Tuning a nanobody interface against CheW

The target was the chemotaxis protein CheW from Clostridiaceae: MSTAGIDDRKVVVFKIGNEEYATNIGQVERILEFQKITKIPDAPDYLKGVTNCLGRIVPVIDLKKRFGLSDTNVSEGSKIIIAKQDQGDIGLIVDTVSEVIDISDEMMTPPPEIIVGIVKKYIKGLINMDTRIIINLNLGRILSFGEREAIEEMIN

The starting binder was a 118-residue nanobody: EVQLQASGGGLVQPGGSLRLSCAASGITFSDYFVSWYRQAPGKQREVVATIHNPDKTRYQDSVEGRFTISRDMAKNTVYLQMNSLKPEDTAVYFCNALDSELLSVEYWGQGTQVTVSS

Predicted complex (target, then binder):
């Protein structure tokens, strides 16, 4: 018998460049097909712009810029993950969304100090699965409170 | 209303084959992560195989190479071809659909029994 509601052990797996990332499906409002992103003049480099999610204006964050990753891939069929945050949803452009998996505590390890140049605060842990290591992200930490306020001032 | 109808189970000898079918009404499978789960007596339910548009598949290690998940979009049906069946494959098999856009929406079919014994 399954438990009521969304199980904390389900994660959605997505790709950015050559790396696989995941987040708990409870942190995801929805996943959109690629759609127009309206640029904001003079925005910080991690802010791609804004997009419309069912009548709501949602800021879209460039995770490659936020994580300090090189932007060397061109991807068709990109998706936008609408992630829940305390101060409102944010959009994340990803190269693909590949699967939803059930994870167990045995698969999880704590984040190391250094992983692919990504700051530890964005990482909830690593998911070890067969021959794959998937970076489990803490989407609630992608923007600081102050950064969110600055973005809201630019949008409004 | 949404219904997932699983069928195709049965009794087979080790080494035999079965094909399970999951037909949907009320949804279009192309918009869903569609999975086969199984539950053996006294065990936790586990995912066996998943298919997602555009034909991305994933298998549990114990069945990879023996089982194949596929779909027929015209019939809105997902299949699990099970070859080289072993006694440890004995379980009730369930199909599951998870909305690929809104991940909180999930549907389950009724189970179909697969029994592998000599």
């Amino acid at each position: 018998m399954s438990t009521a509601g969304i199980d904390d052990r389900k994660v959605v797996v997505f790709k950015i460049g050559n790396e696989e990332y995941a987040t708990n499906i409870g942190q995801v409002e929805r996943i959109l097909e690629f759609q127009k992103i309206t640029k904001i003049p003079d925005a910080p480099d991690y802010l791609k712009g804004v997009t419309n999610c069912l009548g709501r204006i949602v800021p879209v964050i460039d995770l490659k810029k936020r994580f300090g990753l090189s932007d060397t891939n061109v991807s068709e069929g990109s998706k936008i993950i609408i992630a829940k945050q305390d101060q409102g949803d944010i959009g994340l452009i990803v190269d693909t969304v590949s699967e939803v998996i059930d994870i167990s505590d045995e698969m999880m390890t704590p984040p190391p100090e250094i992983i692919v140049g990504i700051v530890k605060k964005y990482i909830k842990g690593l998911i070890n699965m067969d021959t794959r290591i998937i970076i489990n992200l803490n989407l609630g930490r992608i923007l600081s409170f102050g950064e969110r306020e600055a973005i809201e001032e630019m949008i409004n | 209303e949404v219904q997932l109808q699983a069928s195709g189970g049965g009794l087979v000898q080790p080494g035999g084959s079965l094909r399970l079918s999951c037909a949907a009404s009320g949804i279009t499978f192309s918009d869903y992560f569609v999975s086969w789960y199984r539950q053996a007596p006294g065990k936790q339910r586990e995912v066996v195989a998943t298919i997602h548009n555009p034909d991305k598949t994933r298998y549990q290690d114990s069945v990879e190479g023996r089982f194949t998940i596929s779909r027929d979009m015209a019939k809105n049906t997902v299949y699990l071809q099970m070859n080289s069946l072993k006694p440890e494959d004995t379980a009730v098999y369930f199909c599951n659909a998870l909305d690929s856009e809104l991940l909180s929406v999930e549907y389950w079919g009724q189970g179909t029994q697969v029994t592998v014994s000599s």

Residues are numbered sequentially along each chain, with no antibody numbering scheme. All structures and binding outcomes here were computed, and none was measured in an experiment.

The site lay mostly on CheW's strands. It offered a nonpolar patch of Val12, Ile25, Val28 and Ile31, with Val100 nearby, along with charged residues such as Lys10, Arg30 and Glu99. In the starting binder's CDR3, Leu103 sat on that patch, Glu101 paired with target Arg30, and Glu106 paired with target Lys10. Phe33 in CDR1 lay against target Glu99 and Val100, Arg58 in CDR2 reached target Glu99 and Met129, and framework Tyr37 hydrogen-bonded to target Lys10 and Asp102. Each round changed the best binder so far, which I call the parent.

Round 1 made S104P in CDR3, and the predicted interaction lost a great deal of strength against the parent. Ser104 had rested against target Ile6, whereas the proline variant could not be placed reliably on CheW. Proline removes a backbone NH and restricts the chain's geometry, so it may have disturbed the loop that presents the neighboring Leu103. The change was dropped.

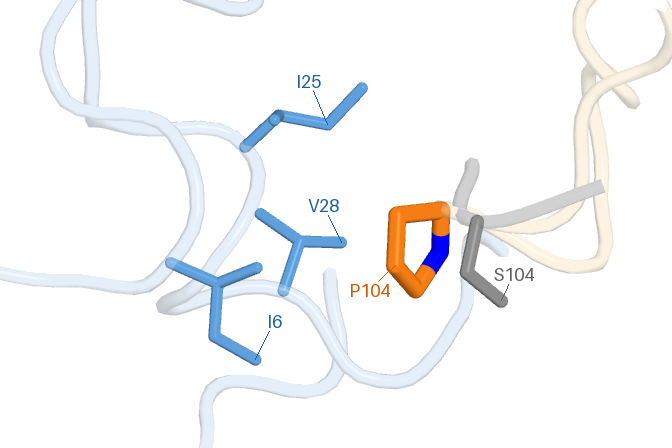
S104P near target Ile6, Ile25 and Val28, with the old side chain gray, the new one orange and target residues blue, as in all the close-ups. Throughout, dashed lines are the polar contacts of just the one model drawn; the text follows the consensus of the predictions, so the two can differ.

Round 2 tried E101L in CDR3, and all told the variant was predicted to bind more weakly. The binder's Glu101 had formed a salt bridge with target Arg30 and a backbone-to-backbone hydrogen bond with target Ile31. The leucine variant had no dependable binding geometry. Leucine cannot pair with a charge, which suggests it was a poorer match for this polar spot. The glutamate stayed.

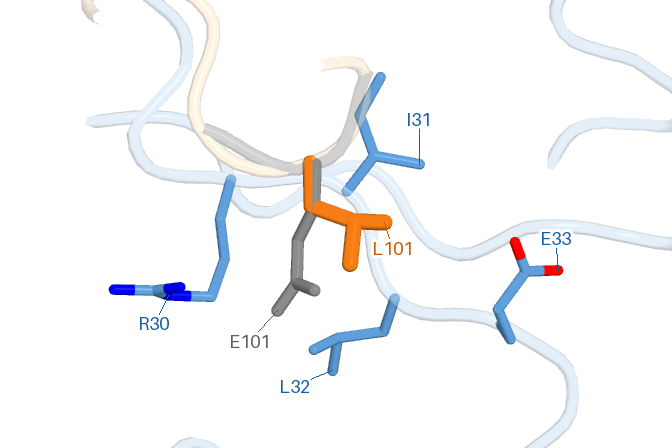
E101L beside target Arg30, Ile31, Leu32 and Glu33.

Round 3 combined R58Y in CDR2 with L102N in CDR3, and the computed consequence for complex formation was a large loss. Arg58 had made a salt bridge to target Glu99 and leaned on Met129, despite the nearby positive charge of target Arg132. Binder Leu102 had lain against target Arg30. The variant's position was uncertain, and either the missing charge or the missing nonpolar contact could have been responsible. Neither change was kept.

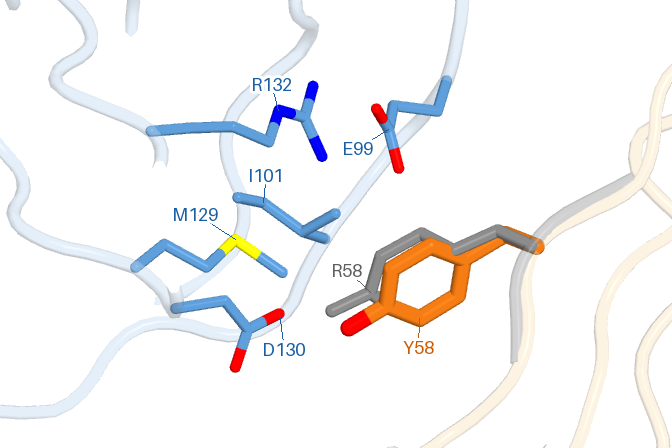
R58Y overlaid on the parent's pose, with target Glu99, Met129, Asp130 and Arg132.

Round 4 paired F33A in CDR1 with K56N in CDR2, and there was reason to expect much weaker binding. Phe33 had covered target Glu99 and Val100, while Lys56 had only grazed target Ser98. No trustworthy arrangement emerged for the variant. Loss of the ring's broad surface is a tempting explanation, but the two changes were not separated, and both were discarded.

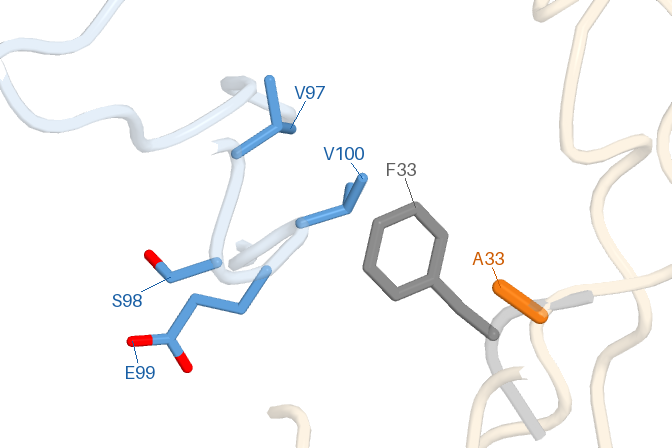
F33A facing target Val97, Ser98, Glu99 and Val100.

Round 5 made F33Y, and in the modelled complex the variant bound more favorably than the parent. Tyrosine lay against the same target residues as phenylalanine, Glu99 and Val100, so the contacts alone did not explain the gain. A ring with a hydroxyl may suit a surface that is partly charged and partly nonpolar, although no new hydrogen bond appeared. This variant became the parent.

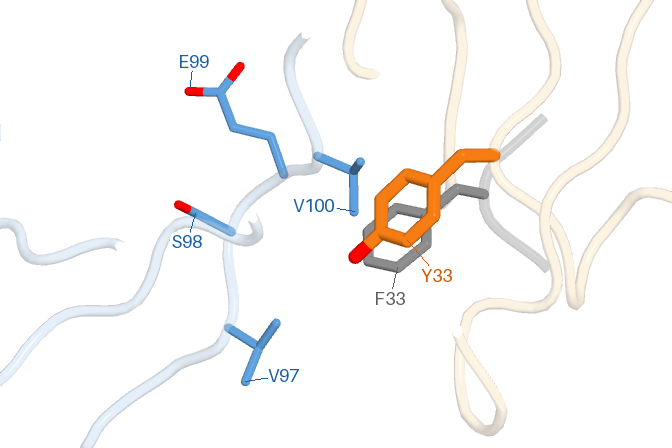
F33Y alongside the target strand from Val97 to Val100.

Round 6 tested E101N, which was predicted to reduce affinity. In this parent, the binder's Glu101 showed only its backbone hydrogen bond to target Ile31, and asparagine preserved that bond. The contacts therefore left the loss unexplained. Since leucine had also fared worse here, the negative charge may have been useful even without a steady salt bridge. The parent was retained.

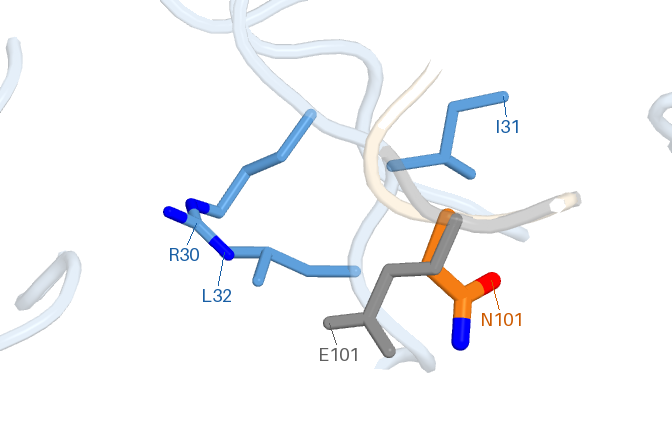
E101N next to target Arg30, Ile31 and Leu32.

Round 7 introduced S104T, and the predicted interaction kept about the strength of the parent. Ser104 only brushed target Ile6 in this parent, and threonine made fuller contact with it. Threonine keeps the hydroxyl and adds just a methyl group, which apparently fitted without bringing a clear benefit. Serine was carried forward.

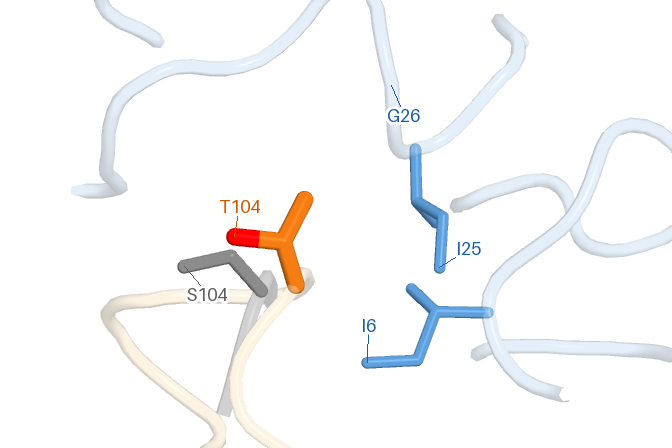
S104T with target Ile6, Ile25 and Gly26.

Round 8 put R58Y together with S104Y, and overall the variant was predicted to bind far more weakly. Here the parent's Arg58 touched target Met129 and formed its salt bridge with Asp130, while Ser104 made only glancing contact with target Ile6. The double variant could not be positioned with confidence. It had both lost a charge in CDR2 and gained bulk in CDR3, so the blame could not be assigned. Both changes were dropped.

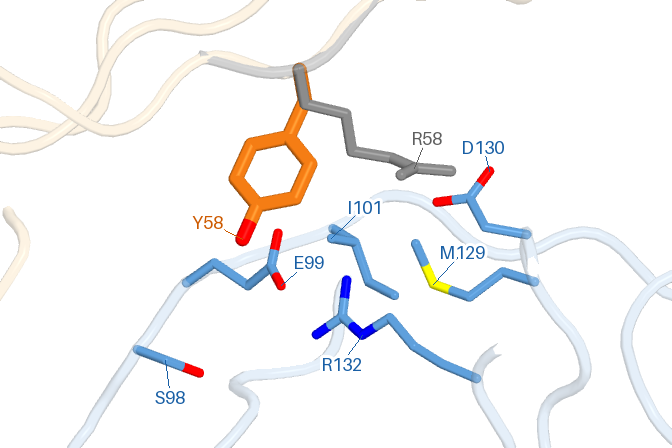
R58Y superimposed on the parent's pose, near target Ser98, Glu99, Met129, Asp130 and Arg132.

Round 9 made L103Y in CDR3, and the computed effect on complex formation was a gain. Leu103 had contacted target Val12, Ile25, Val28 and Ile31. Tyrosine kept all of these and also reached target Val100, so the larger ring probably covered the nonpolar patch more completely. The gain came even though binder Glu101 now sat near the like charge of target Glu33. The new parent carried F33Y and L103Y.

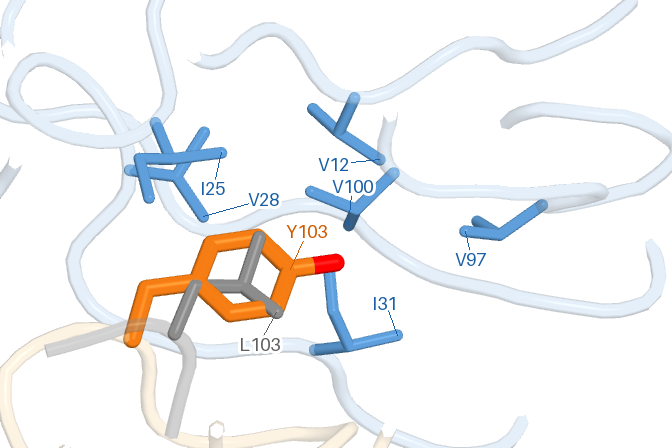
L103Y among target Val12, Ile25, Val28, Ile31, Val97 and Val100.

Round 10 tried Y103S, which was expected to make binding much weaker. Tyr103 had spanned the target's nonpolar patch out to Val100, and with serine the binder found no reliable placement. A short polar side chain can bury very little of those valines and isoleucines, so the change likely removed an anchor of the interface. Tyrosine stayed.

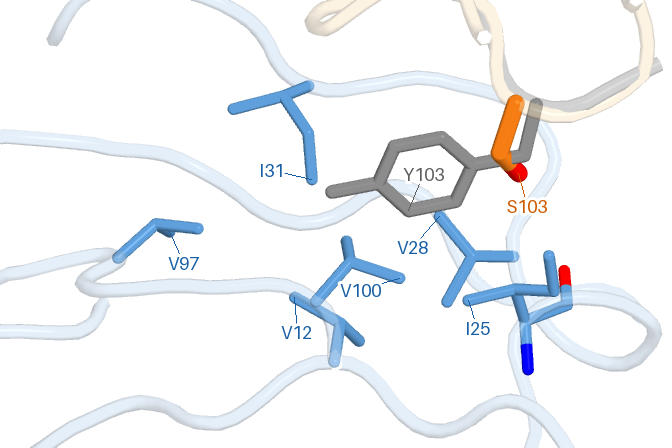
Y103S laid onto the parent's pose, with target Val12, Ile25, Val28, Ile31 and Val100.

Round 11 tested S104Q, and in the modelled complex the variant bound far less favorably than the parent. Ser104 had no persistent target contact by now, yet the glutamine variant lacked a well-defined pose, so no lost contact at this position explained the result. Taken with the proline, threonine and tyrosine variants, it suggested that the loop preferred a small hydroxyl-bearing residue here. The change was rejected.

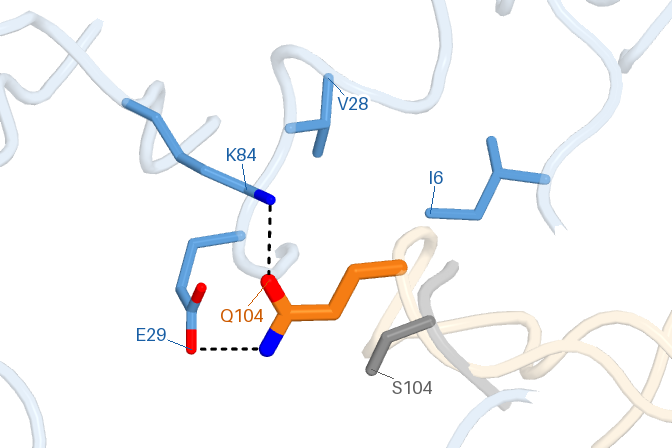
S104Q with target Ile6, Val28, Glu29 and Lys84.

Round 12 made Y103M, which came out as strongly affinity-reducing in the prediction. Methionine still touched target Ile25, Val28, Ile31 and Val100, but it missed Val12, which both leucine and tyrosine had reached. Being nonpolar was apparently not enough. A slim, flexible chain may fill this patch less well than a branched or aromatic one. The parent kept Tyr103.

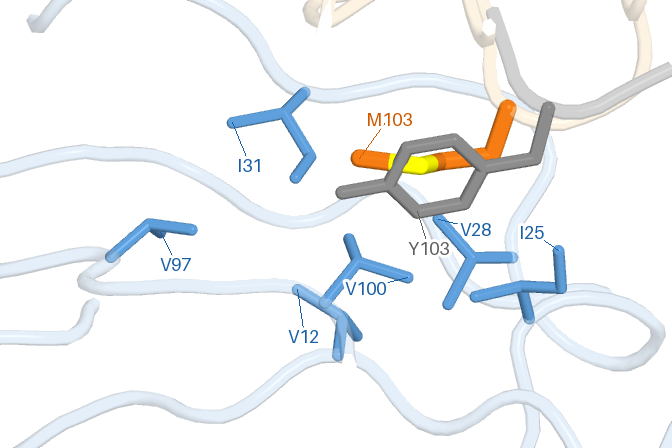
Y103M against target Val12, Ile25, Val28, Ile31 and Val100.

Round 13 introduced R58A, and the predicted interaction lost much of the parent's strength. Arg58 had been forming salt bridges with both Glu99 and Asp130 of the target while resting on Met129. The alanine variant could not be placed dependably. Because this change came alone, it pointed to the arginine itself, whose reach and charge seemed to outweigh any repulsion from target Arg132. Arginine was retained.

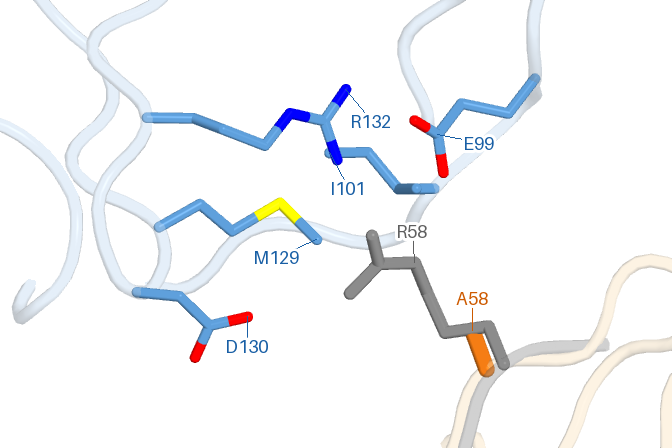
R58A near target Glu99, Ile101, Met129, Asp130 and Arg132.

Round 14 combined H52Y in CDR2 with D99H in CDR3, and all told the variant was predicted to bind more strongly. His52 had only skimmed target Ser98 and Glu99, whereas Tyr52 settled against Glu99 and Val100 and hydrogen-bonded to the Val100 backbone. Binder position 99 made no lasting target contact as either aspartate or histidine.

Other contacts shifted too. Binder Lys56 gained contact and a salt bridge with target Glu99, while coming near the like charge of target Arg132. Binder Tyr33 and Arg58 let go of that glutamate, and binder Leu98 lost contact with target Ile25. Tyr52 offered the more visible explanation, but an indirect effect of D99H could not be excluded. Both changes went into the new parent.

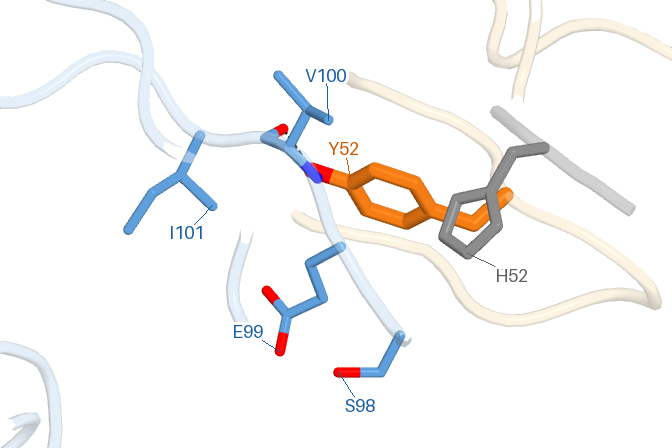
H52Y beside target Ser98, Glu99, Val100 and Ile101.

Round 15 made Y52G, and the computed result for complex formation was a loss. Glycine kept neither the tyrosine's contact with target Glu99 and Val100 nor its hydrogen bond. Binder Tyr33 regained contact with target Glu99, and binder Glu106 was no longer near the like charge of target Asp7, but these shifts did not compensate. With His99 still in the binder, the result supported a contribution from Tyr52 itself, which was kept.

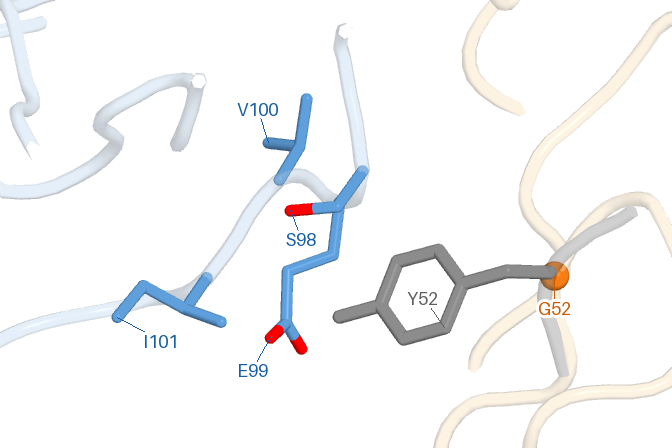
Y52G alongside the target strand from Ser98 to Ile101.

Round 16 paired R58K with Y103V, and there was reason to expect far weaker binding. The parent's Arg58 had engaged target Met129 and Asp130, and Tyr103 had covered the nonpolar patch. The variant had no convincing pose. Lysine keeps the charge but lacks arginine's flat hydrogen-bonding group, and valine has much less reach than tyrosine. Either could have mattered, and neither was adopted.

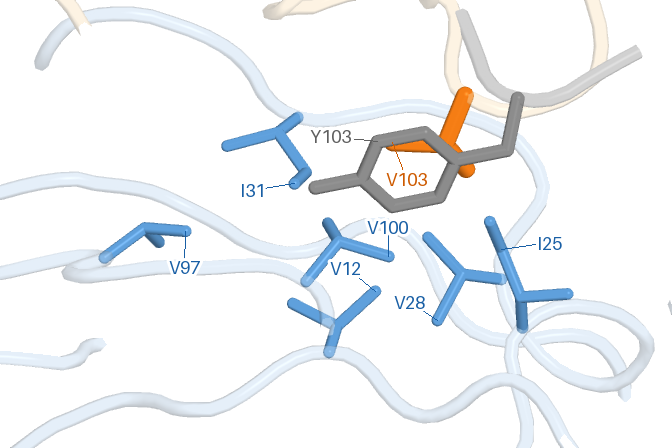
Y103V with target Val12, Ile25, Val28, Ile31 and Val100.

Round 17 combined R58W with Y103T, and the modelled variant bound far less favorably than the parent. The same parent contacts were at stake, and again the binder's placement was uncertain. Tryptophan cannot form a salt bridge with target Asp130, and threonine is small and partly polar for such a broad nonpolar patch. Their separate costs remained unknown, and the parent stood.

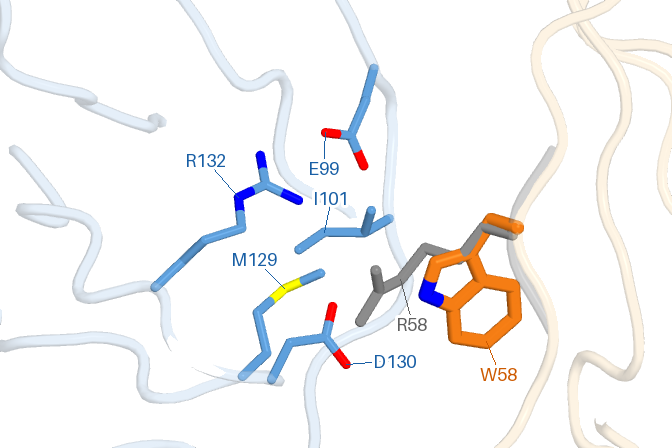
R58W overlaid on the parent's pose, with target Glu99, Met129, Asp130 and Arg132.

Round 18 tested N96L at the base of CDR3, which was predicted to reduce affinity sharply. Asn96 had made only slight contact with target Lys10, and the leucine variant could not be located reliably on CheW. So light a contact hardly explained so large a loss. The asparagine may have supported the loop's shape or suited the polar surroundings of that lysine. The change was dropped.

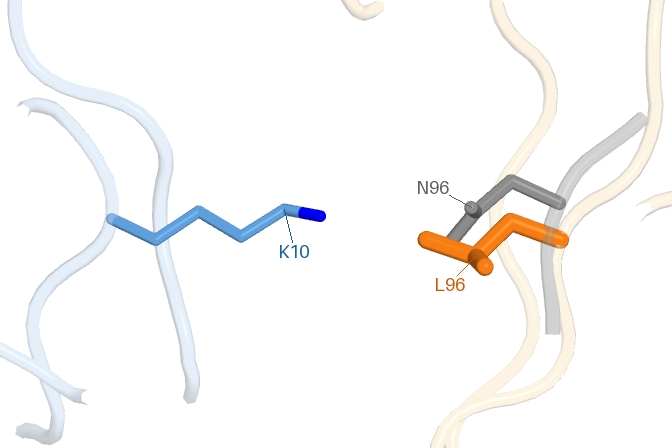
N96L next to target Lys10.

The best design overall was the one from round 14, carrying F33Y, H52Y, D99H and L103Y. It was predicted to bind far better than the starting nanobody, and its interface was modelled with confidence.

Its sequence was: EVQLQASGGGLVQPGGSLRLSCAASGITFSDYYVSWYRQAPGKQREVVATIYNPDKTRYQDSVEGRFTISRDMAKNTVYLQMNSLKPEDTAVYFCNALHSELYSVEYWGQGTQVTVSS

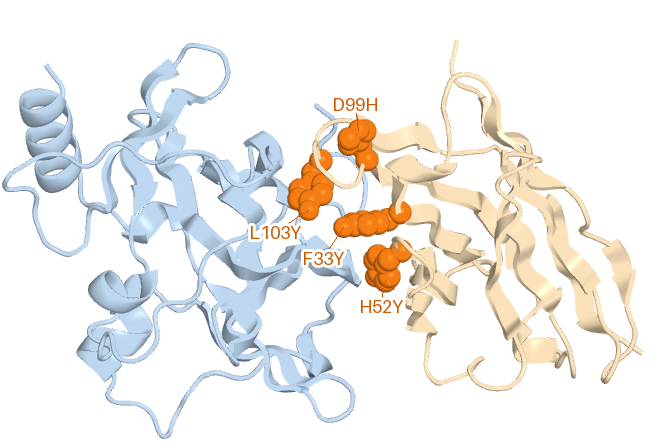
The whole final complex, with CheW pale blue, the nanobody pale orange and the side chains that differ from the start as orange spheres.

For a binder to this face of CheW, the predictions favored aromatic coverage of the nonpolar surface. Tyrosine was the best residue tried at binder position 103, where it spanned target Val12, Ile25, Val28, Ile31 and Val100. Tyrosines were also favored at binder positions 33 and 52, both against target Val100, with Tyr52 adding a hydrogen bond to its backbone. The binder's His99 was carried along without being tested alone.

Around that core, the predictions favored arginine at binder position 58, by target Met129 and Asp130, and glutamate at 101, which ended up bonded to the backbone of target Ile31 and paired with target Lys79. Binder Tyr37 and Glu106 held target Lys10 in the final model, though neither was varied. The predictions also favored serine or threonine at binder position 104 and asparagine over leucine at 96. They argued against removing the charge at 58 or 101, stripping the ring from 52, placing a small or flexible side chain at 103, and assuming that lightly contacting positions such as 96 and 104 are free to change.